Engineer: The target is a methyltransferase FkbM domain-containing protein from candidate-phyla bacteria, or possibly one domain of it.

Its sequence is: MLASSAQLGKYEQALYYEIFIKEEYRIAKPTIKNAKTIFDIGGHLGFFSERCLSLNPHLQLHYFEPFDALFQQAKIRLQDFAPQITFNPFAIASSTGTATFTFNASKTMQSSKAASFLNPAGIPQQIHTQSLNQYIKEQKIGSIDLVKLDIEGMEFEVLFALEPATRSCIKTLLCEVHLLTKSEAAQFPHLQSLLSTHFAQITRLPSPYNSKINLCFCQNPL

The starting design is a 92-residue minibinder: MKPRLRIIFDFKKKTVTLKVTMPDGEELTYIIDENTSDEEISEIIKKVDKALYENGQVLFPITLEEYESMSKEEKEKEFEKLKNFFKSFLNN

Predicted structure:
């Protein structure tokens, strides 16, 4: 296993957590604490998954990451939790197949030291994809307490492609929304309208490090 | 640390809640509903904008430098857009 050459140092890990993970974990923490099943879609280095599993030792977690370098790092990070994790080396997309995808975390995060070391220059890669509808059917999933969806701008395609049975499985959604362009900003009301057909409450959280990146936390409070 | 903004759209209660968590942990909370006047909504937006700006952050998806280069008229136009967005939500 050669993941050590790609590992972040402790300082870089703390910065990554502060910038990308802290707010997601904080808003979702009550849901995580009581969850039986969590999907970490676009799980990257595995920090969110690690926090979930550390908080809730009975959790069953489905981790999805199509980029092998990130996937292997996450497997090492999560190895003590491996019996609770289904590791999926593919992307969740609107359809099952293959796609060419360029991972690049550089755009609006370049003003942060932590963002500059994660994947500053993207190289096109062939990745495997699977639709969420198909995954849920094949895995016989009846309910998902939390879906975290962060797939670099493909969130709308995935969400619009959900079948009613799949939507009914999702109790809580945490989705990263990019408002980097005028086109993306114009699409946000349509996303909110779609999500409101299932969720009674939608919370929008602009990133304190880049207000053009927002989390949407969608739930049905009691 | 930086302040944290949450904008909570509640489709059952028909409310929009703006919460600002300050770096020291203090929370500012403003609730907008169908009975909140246009002027009150504008005042709430401006209070949130001020609280964020005094701590080096901006309410809109722009940089601090871009915000500081905006004229008073330009800022007022953005406040009006946000108010209208909230009203559109509350009137559905």
């Amino acid at each position: 296993m050669l993941a050590s050459s790609a590992q972040l140092g402790k300082y870089e890990q703390a910065l990554y957590y502060e910038i990308f993970i802290k707010e997601e974990y904080r808003i979702a923490k009550p849901t995580i604490k009581n969850a039986k099943t969590i999907f970490d879609i676009g799980g990257h280095l595995g920090f969110f998954s690690e926090r979930c599993l550390s908080l809730n030792p009975h959790l069953q977690l489905h981790y999805f990451e199509p980029f092998d370098a990130l996937f292997q790092q996450a497997k090492i990070r999560l190895q003590d939790f491996a019996p609770q994790i289904t590791f999926n080396p593919f992307a969740i997309a609107s359809s099952t197949g293959t796609a060419t995808f360029t991972f690049n975390a550089s755009k609006t995060m370049q003003s942060s030291k932590a963002a500059s070391f994660l994947n500053p220059a993207g190289i096109p890669q062939q990745i495997h994809t699977q639709s969420l509808n198909q995954y849920i059917k094949e895995q016989k999933i009846g309910s998902i307490d939390l879906v975290k969806l962060d797939i670099e701008g493909m969130e709308f395609e995935v969400l619009f492609a959900l079948e009613p049975a799949t939507r009914s499985c999702i109790k809580t959604l945490l989705c990263e929304v990019h408002l980097l362009t005028k086109s993306e900003a114009a699409q946000f009301p349509h996303l909110q309208s779609l999500l409101s057909t299932h969720f009674a409450q939608i919370t929008r959280l602009p990133s304190p490090y880049n207000s053009k990146i927002n989390l949407c936390f969608c739930q049905n409070p009691l | 640390m930086k302040p944290r903004l949450r904008i909570i759209f509640d489709f059952k209660k028909k409310t929009v809640t703006l919460k600002v968590t300050m770096p020291d942990g203090e929370e500012l909370t403003y609730i907008i509903d169908e009975n909140t006047s246009d002027e009150e909504i504008s005042e709430i937006i401006k209070k949130v904008d001020k609280a964020l700006y005094e701590n080096g952050q901006v309410l809109f998806p722009i940089t601090l430098e871009e915000y500081e280069s905006m004229s008073k008229e330009e800022k007022e136009k953005e406040f009006e857009k946000l108010k209208n967005f909230f009203k559109s939500f509350l009137n559905n």

Where does the binder sit?

Analyst: Its first strand pairs with the target strand running from A200 to P206. A binder loop spanning Q57 to I62 meets the target loop around P208 to K212, and target helices flank the site. All structures and binding effects here are computed predictions, not experimental measurements.

Engineer: The first trial puts R6E into the binder. Does it cost us anything in binding?

Analyst: No, it gains predicted binding and becomes the running best. R6, in the first strand, lies against target I27, T203 and L205. Glutamate keeps T203 and L205 but leaves I27, and binder R4 loses its salt bridge to target E23. A shorter, acidic side chain may suit a surface bordered by target R26 and R204, although it forms no salt bridge with them.

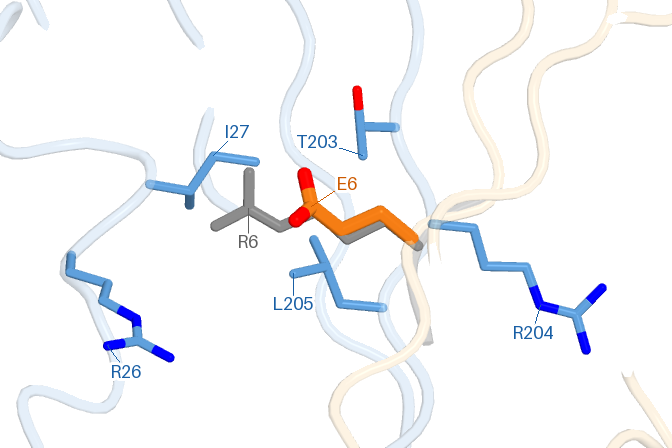
R6E, with the old side chain in gray, the new one in orange, and target R26, I27, T203, R204 and L205 in blue. Only one of the repeated predictions is pictured each time, with dashes for its possible hydrogen bonds; the description keeps to bonds found in a majority of the models.

Engineer: If the binder also carried I62E, would binding get stronger?

Analyst: No, it is predicted to weaken, so I62 stays. This loop residue trades a hydrogen bond between its backbone and target S211 for contact with target N210. Binder P61 picks up a bond to S211, but binder E66 loses its salt bridge to target K212. The added negative charge may shift how the loop sits.

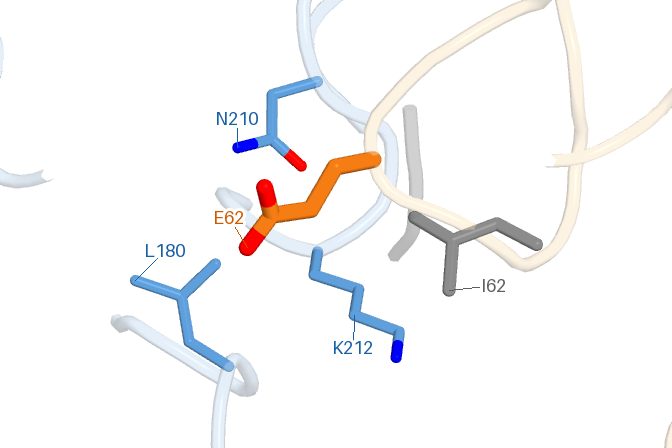
I62E near target L180, N210 and K212, with the old binder laid onto the new pose.

Engineer: Does F85Q favour or disfavour binding?

Analyst: It favours binding in the model and joins R6E in the running best. F85, in the binder's third helix, rests on target P189, whereas glutamine has no lasting target contact. Binder I7 gains contact with target R204, but the contacts do not clearly explain the improvement.

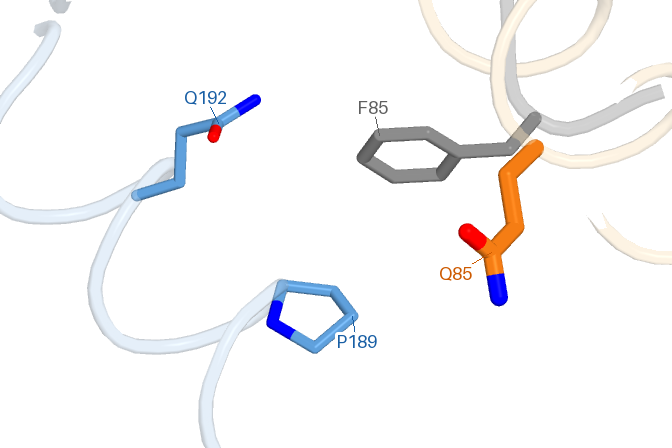
F85Q with target P189 and Q192.

Engineer: Choose one label for L5P: beneficial, detrimental, or neutral.

Analyst: Neutral, by prediction, and L5 is kept. Leucine and proline both sit against target P206. Proline often disrupts strands because it lacks a backbone NH, but this position makes no backbone hydrogen bond to the target, which may explain the tolerance.

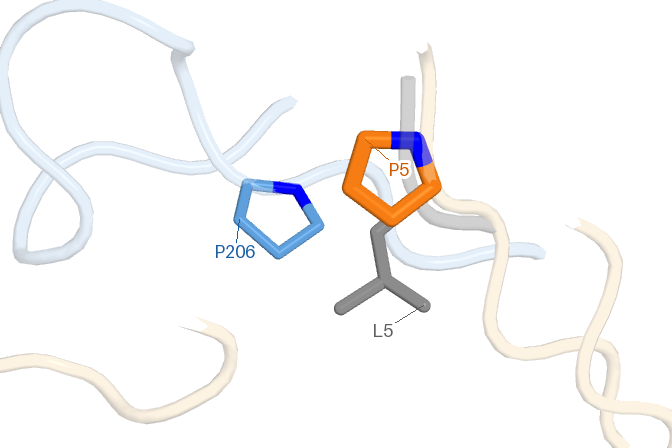
L5P beside target P206.

Engineer: Is binding lower or higher after Q57D?

Analyst: Predicted binding is far lower, so Q57 remains. In the binder's loop, glutamine leans on target P208, while aspartate makes no steady contact. Binder K2 also comes away from target P208 and Y209, and binder I7 from target R204. A short, charged side chain probably covers the proline ring poorly, loosening the surrounding interface.

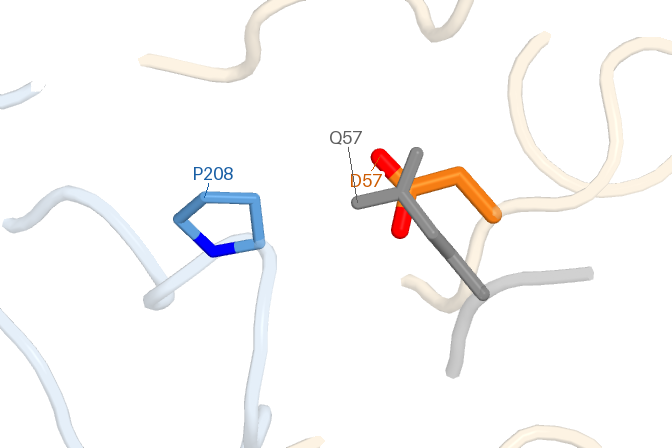
Q57D with target P208.

Engineer: Assuming the R4P variant were built, would it beat the running best?

Analyst: Probably not; it is expected to fall short, and R4 stays. This strand arginine touches target R26 despite their like charges. Proline removes that pairing and meets target P208, while binder P3 reaches target L205. However, binder K2 loses its packing against target P208 and Y209. Proline's rigid backbone may redirect the start of the chain at a cost exceeding any relief from repulsion.

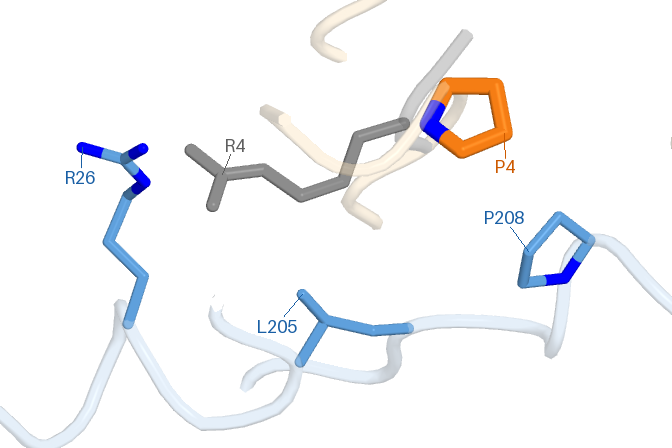
R4P with target R26, L205 and P208.

Engineer: Does Q57R cost us any binding?

Analyst: No cost; modelled binding holds, though without a gain Q57 is retained. Arginine preserves the contact with target P208 and adds hydrogen bonds to the backbone of target P206 and S207. Meanwhile, binder K12 leaves target A200 and binder P61 leaves target L179, possibly offsetting those bonds. Taken with Q57D, this suggests the position needs enough reach to cover P208.

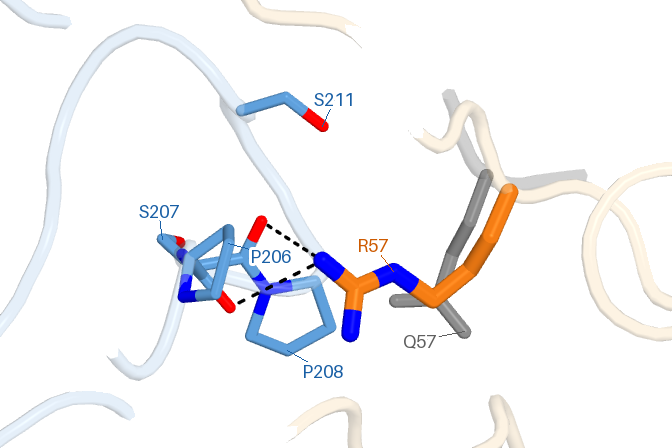
Q57R with target P206, S207, P208 and S211.

Engineer: With P61L, would the binder hold on more strongly?

Analyst: No, computed binding stays about the same, and we keep P61. The loop proline touches target L179 and K212, and leucine retains only L179. Neither the ring nor its contact with K212 appears essential.

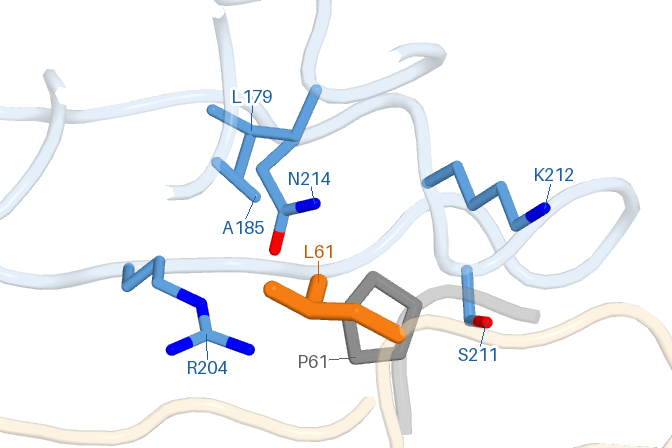
P61L among target residues including L179, S211 and K212.

Engineer: Comment on whether I62Q favours or disfavours binding.

Analyst: It does neither in the prediction, so I62 stays. In the current running best, isoleucine only grazes target S211 and K212, while glutamine bonds to S211 through its backbone. Since glutamine resembles glutamate in size, the earlier loss with I62E may reflect charge more than the removal of a hydrophobic group.

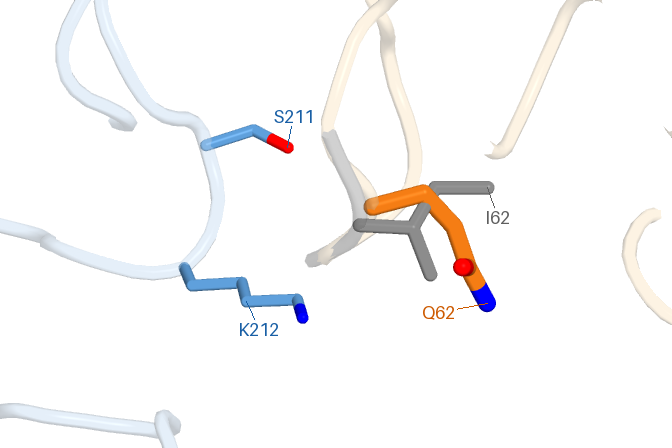
I62Q beside target S211 and K212.

Engineer: Would you call D10N beneficial, detrimental, or neutral?

Analyst: Neutral in the model, leaving D10 in place. At the end of the binder's first strand, both aspartate and asparagine hydrogen-bond to target Q201. That partner is an uncharged amide, so the bond seems to have no need of a negative charge.

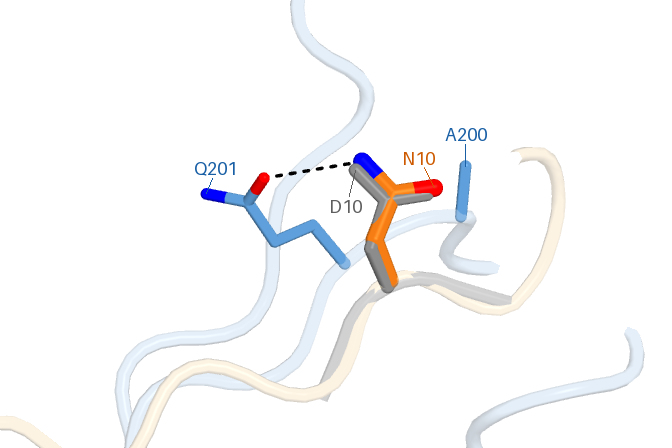
D10N with target A200 and Q201.

Engineer: After I8T, is binding lower or higher?

Analyst: Neither; it is predicted to be essentially the same, and I8 is kept. Both residues are beta-branched, a shape that suits strands, and both lie against target Q201 and T203. Threonine adds a hydrogen bond to T203, but binder K2 loses target Y209 and binder I7 loses its packing against target R204. The gains and losses may cancel.

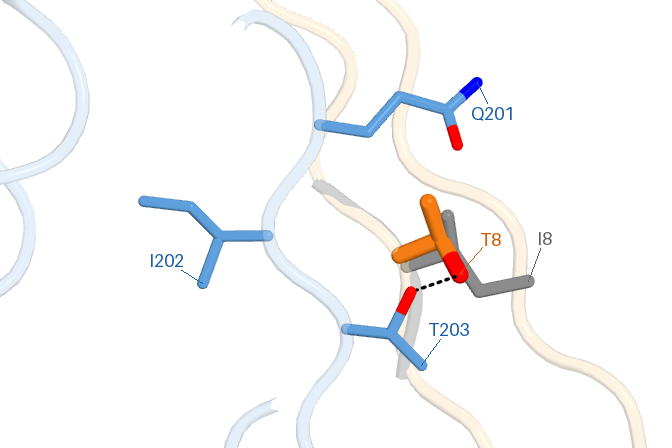
I8T with target Q201, I202 and T203.

Engineer: Would an E6W variant outdo the running best at binding?

Analyst: Probably not; it falls short in the prediction, so E6 remains. Tryptophan keeps target T203 and L205 and adds I27, while binder R4 leaves target R26 and regains its salt bridge to target E23. The I27 contact and that bridge also accompany the original arginine. This position seems to prefer a smaller or acidic residue, even when a bulky one touches more.

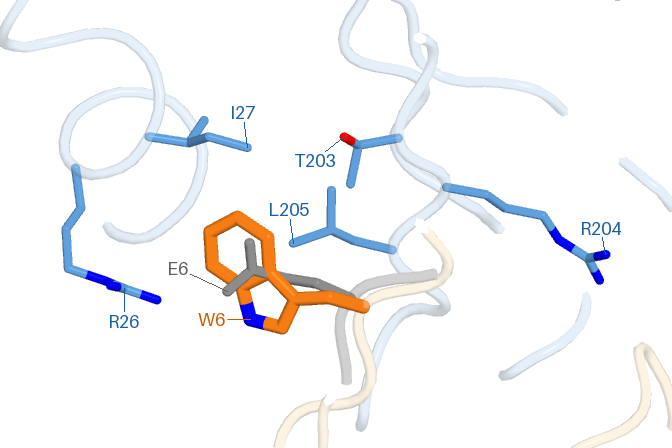
E6W with target R26, I27, T203, R204 and L205.

Engineer: Do we give up any binding with F11K?

Analyst: No, predicted binding improves, and the substitution enters the running best. F11, in the loop after the first strand, contacts target Q192, S196, A200 and I202. Lysine keeps the packing and backbone pairing with A200 and hydrogen-bonds to the backbone of S196. Binder Q85 also gains a hydrogen bond to target Q192. Lysine's amino group plausibly suits an exposed carbonyl near the end of the target helix, and removing the ring may open Q192 to Q85.

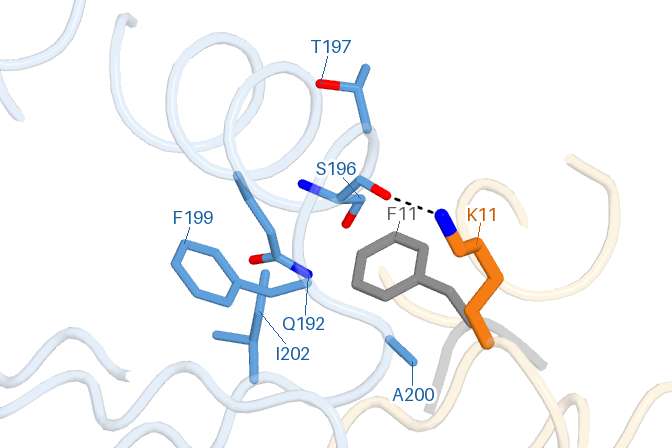
F11K with target residues including Q192, S196, A200 and I202.

Engineer: If the binder carried V58L, would binding strengthen?

Analyst: No, it is expected to stay about level, and V58 is retained. Either loop residue only brushes target S211, so the larger hydrophobic side chain apparently finds nothing more to bury.

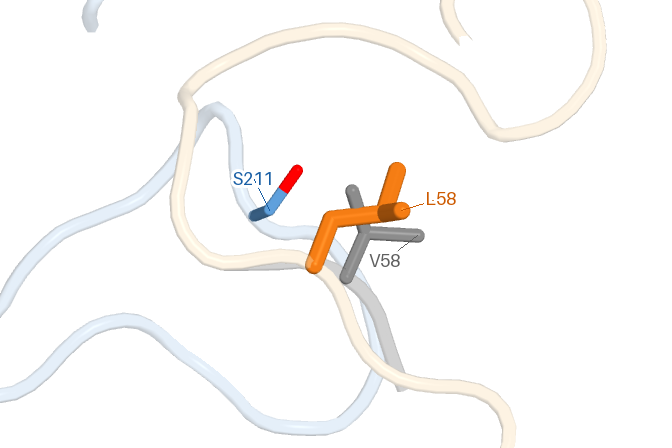
V58L near target S211.

Engineer: Is F9E favourable or unfavourable for binding?

Analyst: Neither, as modelled, so F9 stays. Glutamate gives up phenylalanine's contact with target Q192, binder Q85 loses its bond to that residue, and binder P61 leaves target K212. The backbone pairing with target I202 survives, suggesting that it matters more than the side chain at this strand position.

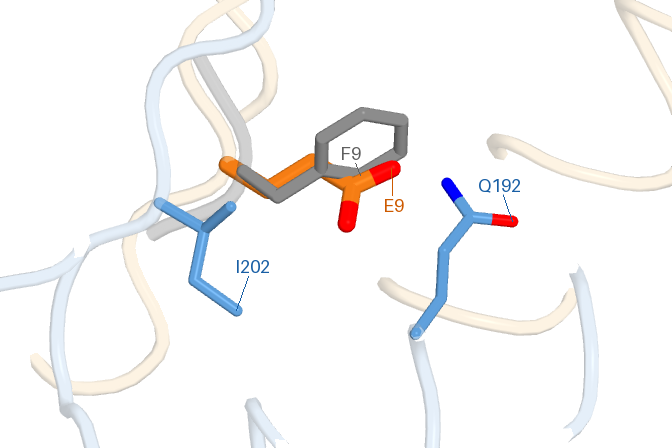
F9E with target Q192 and I202.

Engineer: Which label fits I8Y: beneficial, detrimental, or neutral?

Analyst: Detrimental to predicted binding, so we keep I8. Tyrosine still touches target T203 but loses Q201. Binder D10 gains packing against Q201, while binder E6 comes off T203. Given that threonine is tolerated, the large ring probably fits this stretch less well than a compact, branched side chain.

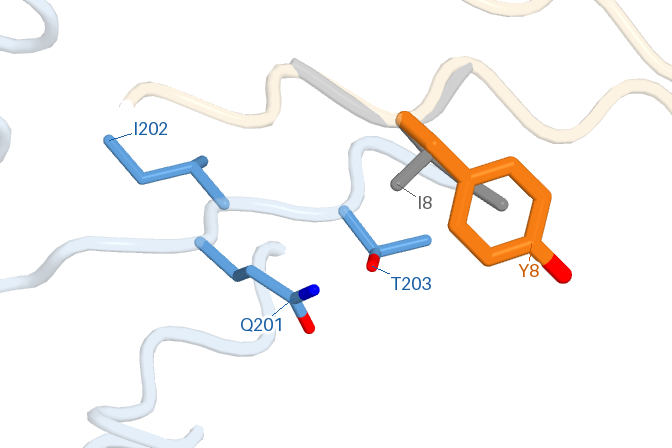
I8Y with target Q201, I202 and T203.

Engineer: Which design is best overall?

Analyst: The one carrying R6E, F85Q and F11K. It is predicted to bind far better than the start, and its interface is modelled with confidence.

Its sequence is: MKPRLEIIFDKKKKTVTLKVTMPDGEELTYIIDENTSDEEISEIIKKVDKALYENGQVLFPITLEEYESMSKEEKEKEFEKLKNQFKSFLNN

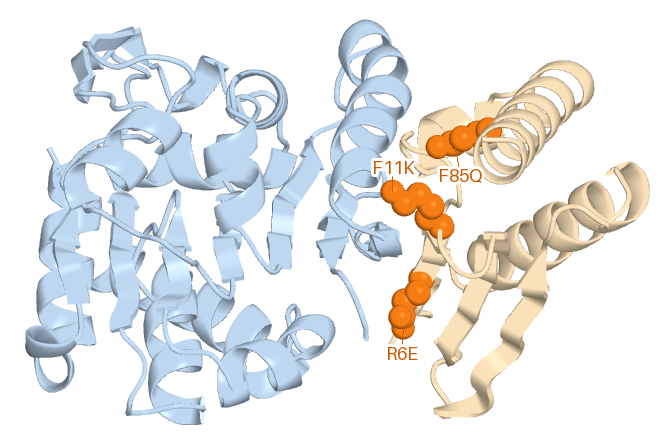
The whole final complex, with the target in pale blue, the binder in pale orange, and the side chains changed by R6E, F11K and F85Q as orange spheres.

Engineer: What does this target want from a binder?

Analyst: The predictions favour a paired strand, with the backbones of binder I7, F9 and K11 bonded to target R204, I202 and A200. Along it, they favour glutamate at position 6, a compact branched residue at 8, a hydrogen-bonding partner for target Q201 at 10, and lysine at 11 to reach the backbone of target S196. Glutamine is preferred to phenylalanine at binder position 85.

At the target loop, they favour covering P208 with binder K2 and a long polar residue at 57, while the binder's loop backbone bonds to target S211 and binder E66 pairs with target K212. Binder positions 5, 9, 58 and 61 tolerate the substitutions tried. The choices to avoid in the binder are arginine or tryptophan at 6, tyrosine at 8, proline at 4, glutamate at 62 and, above all, aspartate at 57.